Client: The target is a Rieske domain-containing protein from Burkholderiales: MQQNEKWEAACDAADFDGEEMMECRAGERDVLLVRLGDRIVACPAICPHLEERLAFGFADGNVLTCSKHLWQWDLDTGDPMGVAEKRLAVAPVRIENGKIFVDTGPLACGDH

The starting antibody Fv, numbered sequentially along each chain, is: VH: QVQLQESGPGLVKPSETLSLTCTVSGFKVIHRPLHWVRQAPGKGLEWLGVIHLSGLTHYNTPFTSRLTISVDTSKNQFSLKLSSVTAADTAVYYCARMLQGKFDHWGQGTLVTVSS VL: EIVLTQSPDFQSVTPKEKVTITCRASQSFPIFLHWYQQKPDQSPKLLIKHVSSLASGIPSRFSGSGSGTDFTLTINSLEAEDAATYYCQQQGGMSTTFGQGTKLEIK

Here is the predicted structure of the unmutated complex.
Amino acid sequence: MQQNEKWEAACDAADFDGEEMMECRAGERDVLLVRLGDRIVACPAICPHLEERLAFGFADGNVLTCSKHLWQWDLDTGDPMGVAEKRLAVAPVRIENGKIFVDTGPLACGDH
Amino acid sequence: QVQLQESGPGLVKPSETLSLTCTVSGFKVIHRPLHWVRQAPGKGLEWLGVIHLSGLTHYNTPFTSRLTISVDTSKNQFSLKLSSVTAADTAVYYCARMLQGKFDHWGQGTLVTVSS
Amino acid sequence: EIVLTQSPDFQSVTPKEKVTITCRASQSFPIFLHWYQQKPDQSPKLLIKHVSSLASGIPSRFSGSGSGTDFTLTINSLEAEDAATYYCQQQGGMSTTFGQGTKLEIK
Repeated sequence: MQQNEKWEAACDAADFDGEEMMECRAGERDVLLVRLGDRIVACPAICPHLEERLAFGFADGNVLTCSKHLWQWDLDTGDPMGVAEKRLAVAPVRIENGKIFVDTGPLACGDH
Repeated sequence: QVQLQESGPGLVKPSETLSLTCTVSGFKVIHRPLHWVRQAPGKGLEWLGVIHLSGLTHYNTPFTSRLTISVDTSKNQFSLKLSSVTAADTAVYYCARMLQGKFDHWGQGTLVTVSS
Repeated sequence: EIVLTQSPDFQSVTPKEKVTITCRASQSFPIFLHWYQQKPDQSPKLLIKHVSSLASGIPSRFSGSGSGTDFTLTINSLEAEDAATYYCQQQGGMSTTFGQGTKLEIK
């Protein structure tokens, strides 16, 4: 069975060091890196509701809030919260050789 | 250390184009939303617009026909051009960085006077 | 489009007094409201983020509160260095709005 992983270099790890949230480009996708305690997750840069950018939003604990229509997601699971009606794809992140990589496979599936 | 610094001519003639550059250090211009905000003498803060990732822009409505914000990733700079200026465009111009919907760092500002 | 209306526009204040500044939003926007302090001839400085959280290095005499459309900045014991103009700011998507400002002067 083929794994649908597609690891793409997103940025230098030093660029995200000490940051809570940062946009970068991983392959053909704009992604948002979010720090959750001692780990990092990635999601699409664009809100699934209406093409608003999530970098203008707010992450508090595991909850990401879009600044336009206040849709919320649990970043551990991608589950919608409150009034949100669609999931937010969440992608694994790894750091190797001073670079942050994102598995963009889950982000392609999240388009639907 | 995050720093933003505005530069450009302090005097611009009416009907010409106001042009400013913000030089950024301590982060890369493509990773955070970057804004221009101005303040006329004795007046409040007025948001002009934002540039984000690969040239995506959004402008305050009164400025959509005159304002261009652009980025030069190789120099880690972003720029403002405001065409057809009048005395009403005399202001201190700030560049500012956004984190999660708030401005966490500002440049020192540069006064631009529009005068004959 | 959100409009932010601050009150008062200007207030003359005495050191050690409690000062309250309000910001009213034209639409409900509960968590993307921030406050800035601007001293004469200086850049604005982030004071309060996300309604009520102090920015790094801001003294505890400052506090923020509010919900829905009504937000408040409070200075519990004014110091002379707090003479400045204060702005609220809202972020909605890629659009930014500032209130018109509230100027505090020391008597």

Consultant: Every structure and binding outcome here comes from computation, not experiment.

Client: What does heavy-chain P33K do?

Consultant: Predicted binding is much weaker, so the starting design remains our template. P33, in CDR-H1, rests against target F56. A long, charged lysine probably suits that aromatic surface poorly, though the mutant cannot be placed reliably.

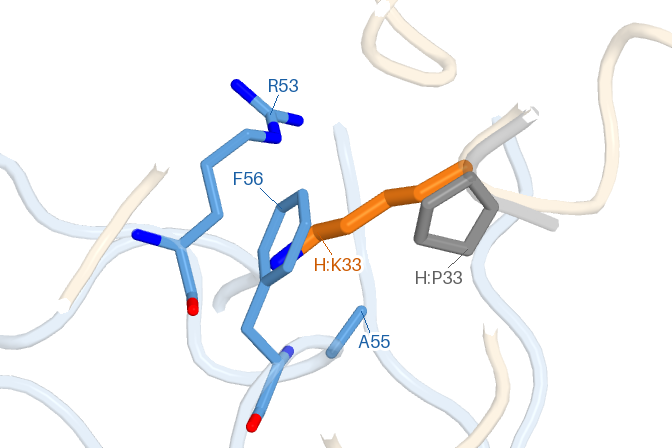
Heavy-chain P33K overlaid on the template's pose near target R53, A55 and F56, with the old side chain gray, the new orange and target residues blue. The close-ups each come from a single predicted structure, whose polar contacts are dashed; the text goes by what most predictions agree on, which may be fewer bonds.

Client: How about heavy-chain Q100A with light-chain F29V and M94E?

Consultant: They make predicted binding far weaker. In the template, heavy-chain Q100 touches target M21 and F58 and hydrogen-bonds to the A59 backbone. Light-chain F29 meets target S67 and K68, and light-chain M94 meets target F56. With three edits and no dependable structure, the blame cannot be assigned.

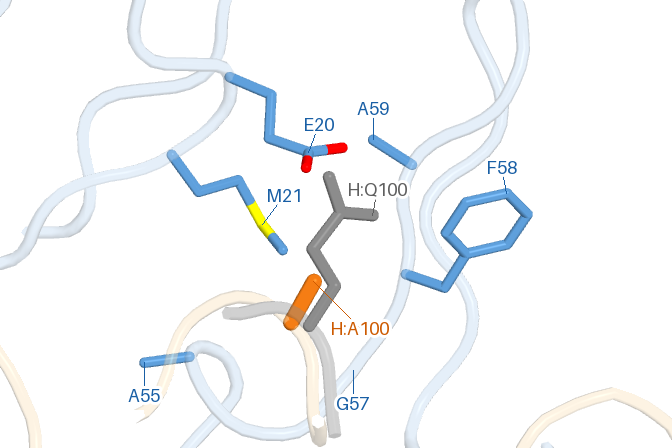
Heavy-chain Q100A near target E20, M21, F58 and A59.

Client: And heavy-chain R32Y?

Consultant: Predicted binding is stronger, and this mutant becomes the template. The CDR-H1 arginine's salt bridge to target E19 gives way to tyrosine packing against target M22. Aromatic rings pair well with methionine, which may outweigh the lost charge pair.

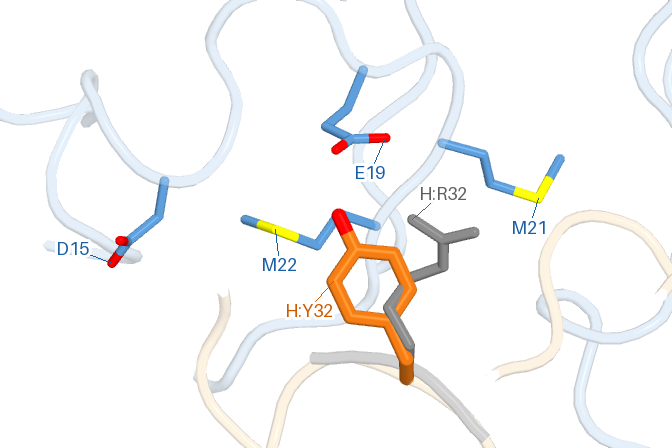
Heavy-chain R32Y near target E19 and M22.

Client: What about heavy-chain L53F, L56E and Q100N together?

Consultant: The combination gives stronger predicted binding, and all three carry forward. In CDR-H2, position 53 loses contact with target E23 and D30, while E56 only grazes target R53. In CDR-H3, the shorter N100 releases target M21 but keeps the template's F58 contact and hydrogen bonds to target E20 and A59.

Elsewhere, heavy-chain P33 reaches target A55 and heavy-chain K102 gains a salt bridge to target E20, although heavy-chain D104 approaches the like-charged target E19. The benefit may be indirect, and no single edit can claim it.

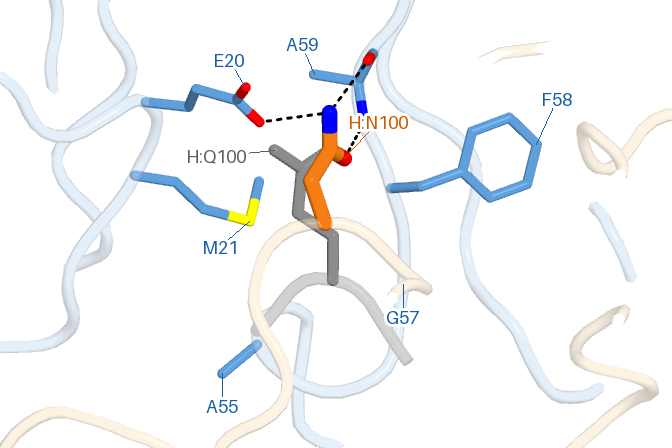
Heavy-chain Q100N near target E20, M21, F58 and A59.

Client: Heavy-chain S54T and R97S, plus light-chain I31L?

Consultant: This mutant is predicted to bind more weakly and is set aside. Heavy-chain R97 loses its salt bridge to target E19, as does heavy-chain K28 to target D15. The other two edits preserve their contacts, so the missing charge pairs are the likelier cause.

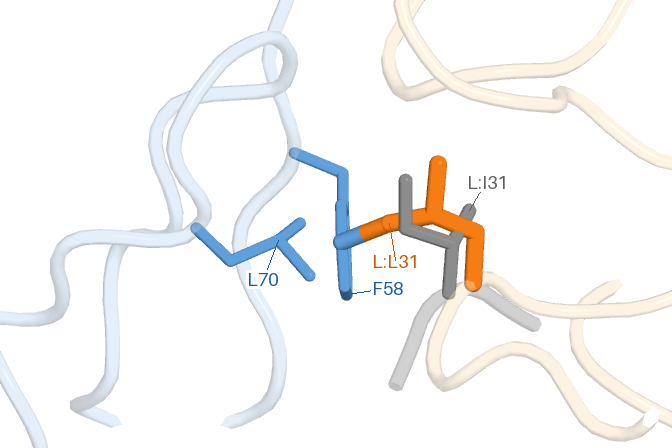
Light-chain I31L near target F58 and L70.

Client: What happens with heavy-chain K28Y and H31M and light-chain Q91S?

Consultant: Predicted binding becomes much weaker, so the template stands. There, heavy-chain K28 pairs with target D15, while heavy-chain H31 lies against target M22 and C24 and hydrogen-bonds to the E23 backbone. Light-chain Q91 makes only glancing contact. Losing the polar CDR-H1 interactions could explain the drop, but the mutant's placement is too uncertain to tell.

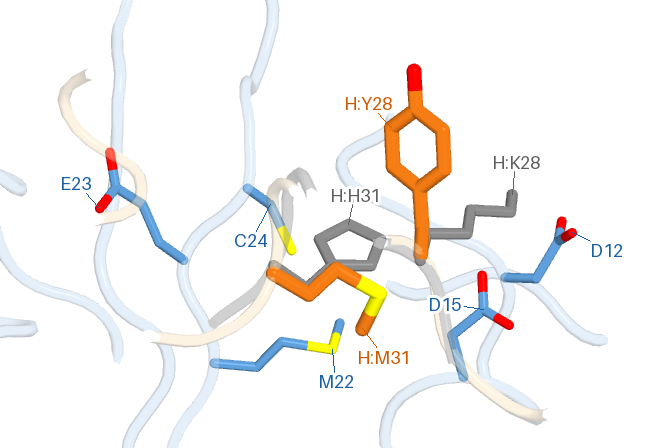
Heavy-chain H31M and K28Y overlaid on the template's pose near target D15, M22, E23 and C24.

Client: And heavy-chain K102R with light-chain I31Q and M94R?

Consultant: Predicted binding is about the same, and the template is kept. Heavy-chain R102 still pairs with target E20, and light-chain Q31 still touches target F58. Light-chain R94 trades target F56 for a salt bridge to E52, but sits near the target's positive K68. Light-chain F29 also loses target L70. Gains and losses may cancel.

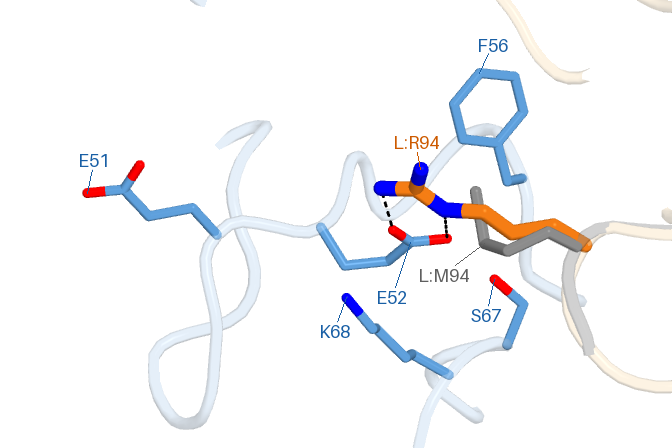
Light-chain M94R near target E52, F56 and K68.

Client: What does heavy-chain N100V do?

Consultant: It leaves predicted binding far weaker and is dropped. Valine touches target M21 and F58 and makes a backbone hydrogen bond with A55, but asparagine's bonds to target E20 and A59 vanish. Among other losses, heavy-chain K102 no longer pairs with target E20. Hydrophobic packing apparently cannot replace this polar network.

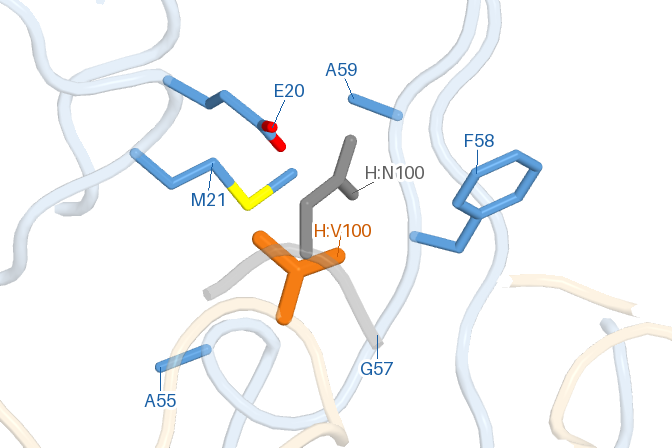
Heavy-chain N100V near target E20, M21, A55, F58 and A59.

Client: What about light-chain M94R alone?

Consultant: Predicted binding is stronger, so it joins the template. This CDR-L3 arginine now keeps methionine's contact with target F56 while adding the salt bridge to target E52. Its long stem can pack while its tip pairs with the acid. The earlier companion edits seem to mask that benefit.

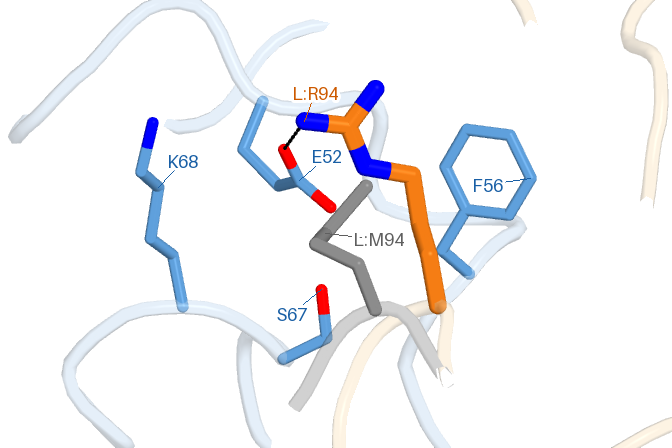
Light-chain M94R near target E52, F56, S67 and K68.

Client: Heavy-chain H31I, R97N and N100M?

Consultant: Much weaker binding is predicted, and none is kept. In the template, these residues respectively bond to the target's E23 backbone, pair with its E19, and bond to its E20 and A59. No trustworthy arrangement emerges for the mutant, but removing a charge and two polar side chains plausibly undoes several anchors.

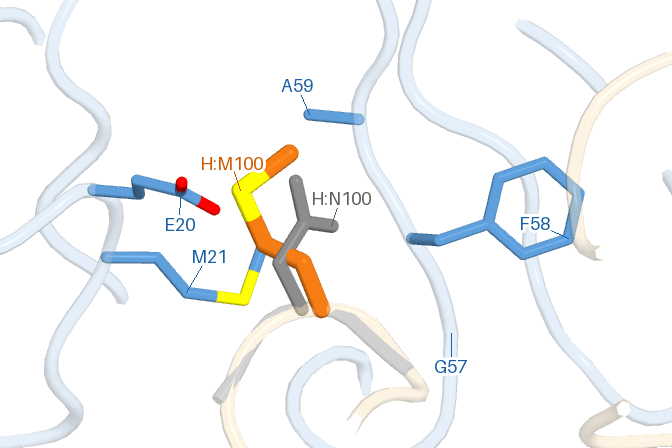
Heavy-chain N100M overlaid on the template's pose near target E20, F58 and A59.

Client: How does heavy-chain K28I fare?

Consultant: Predicted binding is weaker, so lysine stays. Its salt bridge to target D15 dwindles to a faint touch from isoleucine, suggesting that the positive charge matters here.

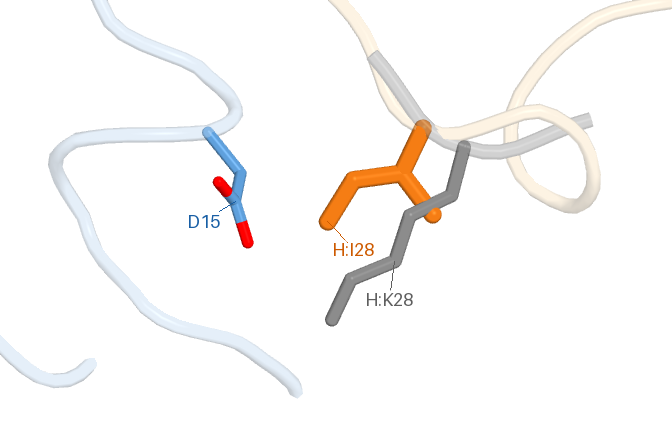
Heavy-chain K28I near target D15.

Client: And heavy-chain M98Q, L99V and G101A?

Consultant: Together they yield stronger predicted binding and form the new template. Within CDR-H3, Q98 skims target A55 and F56, where methionine has no consistent contact. Position 99 shifts from target M21 to E20. A101 sits against target F58, whereas glycine only brushes G57. The loop may fit more snugly, though the contributions cannot be separated.

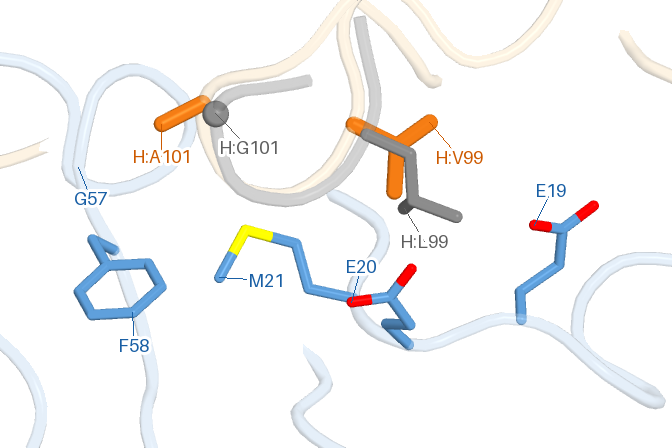
Heavy-chain L99V and G101A near target E20, M21, G57 and F58.

Client: What about heavy-chain K102G?

Consultant: The prediction is weaker binding, so the template holds. Glycine gives up the salt bridge to target E20, and light-chain R94 loses its packing against target E52 and F56. Light-chain K49 pairs with target E20 instead, apparently without making up the difference.

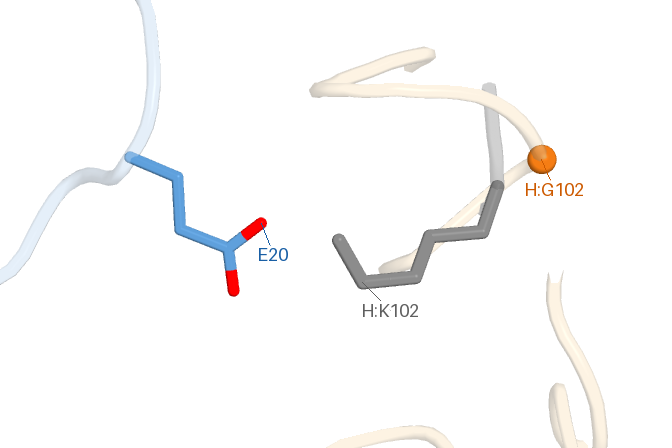
Heavy-chain K102G near target E20.

Client: Heavy-chain S54W?

Consultant: Predicted binding is essentially unchanged, and serine stays. Serine hardly reaches target R53, whereas tryptophan leans on target R25 and adds a backbone hydrogen bond with R53. However, heavy-chain E56 loses the salt bridge it makes to target R53 in the current template, perhaps offsetting the gains.

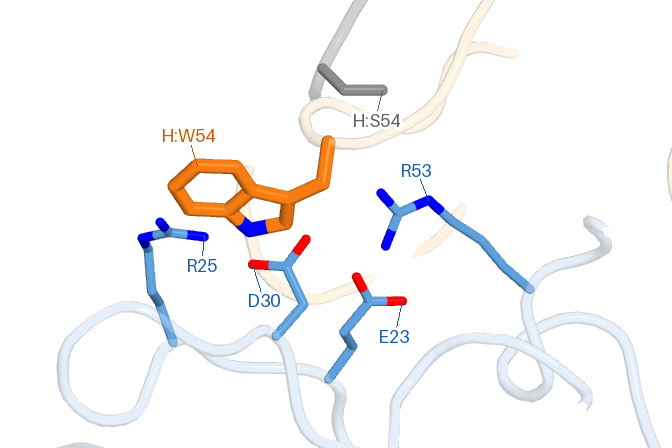
Heavy-chain S54W near target R25 and R53.

Client: And heavy-chain H52A and S54H with light-chain P30G?

Consultant: Predicted binding stays about level, so these are not adopted. Heavy-chain position 52 exchanges hydrogen bonds to target E23 and R53 for contact with F56, while heavy-chain H54 gains a hydrogen bond to target D30. Light-chain G30 loses proline's contact with target L70. The new contacts may simply balance the lost ones.

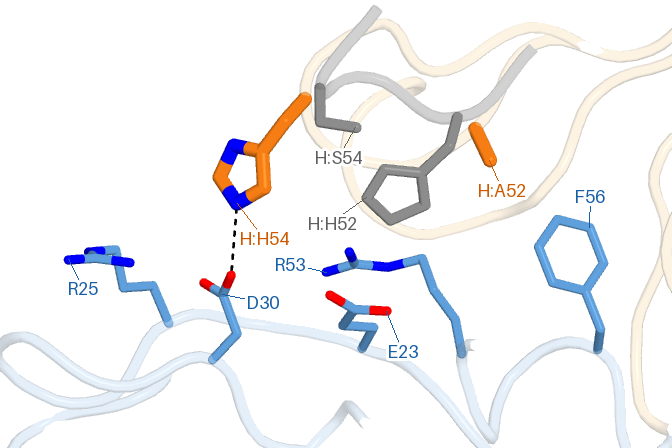
Heavy-chain H52A and S54H near target E23, D30, R53 and F56.

Client: Which design is best overall?

Consultant: The current template, with far stronger predicted binding than the start and a confidently modelled interface. It carries heavy-chain R32Y, L53F, L56E, M98Q, L99V, Q100N and G101A, plus light-chain M94R: VH: QVQLQESGPGLVKPSETLSLTCTVSGFKVIHYPLHWVRQAPGKGLEWLGVIHFSGETHYNTPFTSRLTISVDTSKNQFSLKLSSVTAADTAVYYCARQVNAKFDHWGQGTLVTVSS VL: EIVLTQSPDFQSVTPKEKVTITCRASQSFPIFLHWYQQKPDQSPKLLIKHVSSLASGIPSRFSGSGSGTDFTLTINSLEAEDAATYYCQQQGGRSTTFGQGTKLEIK

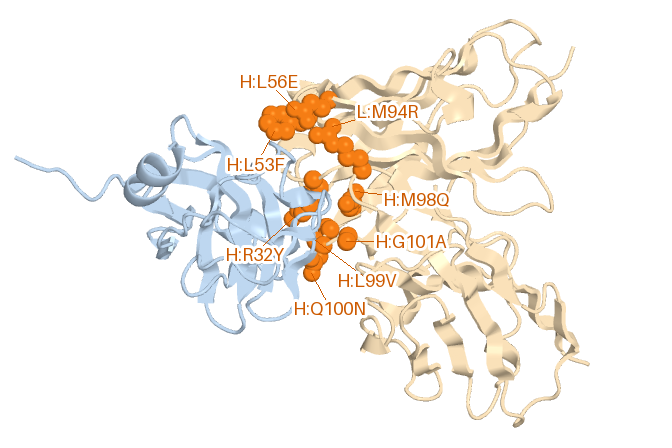
The whole final complex, with the target pale blue, the binder pale orange and side chains that differ from the start as orange spheres.

Client: What does this target want from a binder?

Consultant: The predictions favor positive side chains facing its acids: heavy-chain K28, R97 and K102 opposite target D15, E19 and E20, and light-chain R94 opposite target E52.

They also favor covering its hydrophobic residues. Aromatic heavy-chain Y32 meets target M22, compact heavy-chain P33 and V50 meet target F56, and heavy-chain A101 joins light-chain F32 and H50 around target F58. Hydrogen-bonding side chains appear to suit heavy-chain 31 and 100, where histidine and asparagine reach the target backbone at E23 and A59.

Heavy-chain 52 and 54 look more tolerant. The predictions argue against lysine at heavy-chain 33, a hydrophobic replacement at heavy-chain 100, and removing the charge at heavy-chain 28, 102 or, less certainly, 97.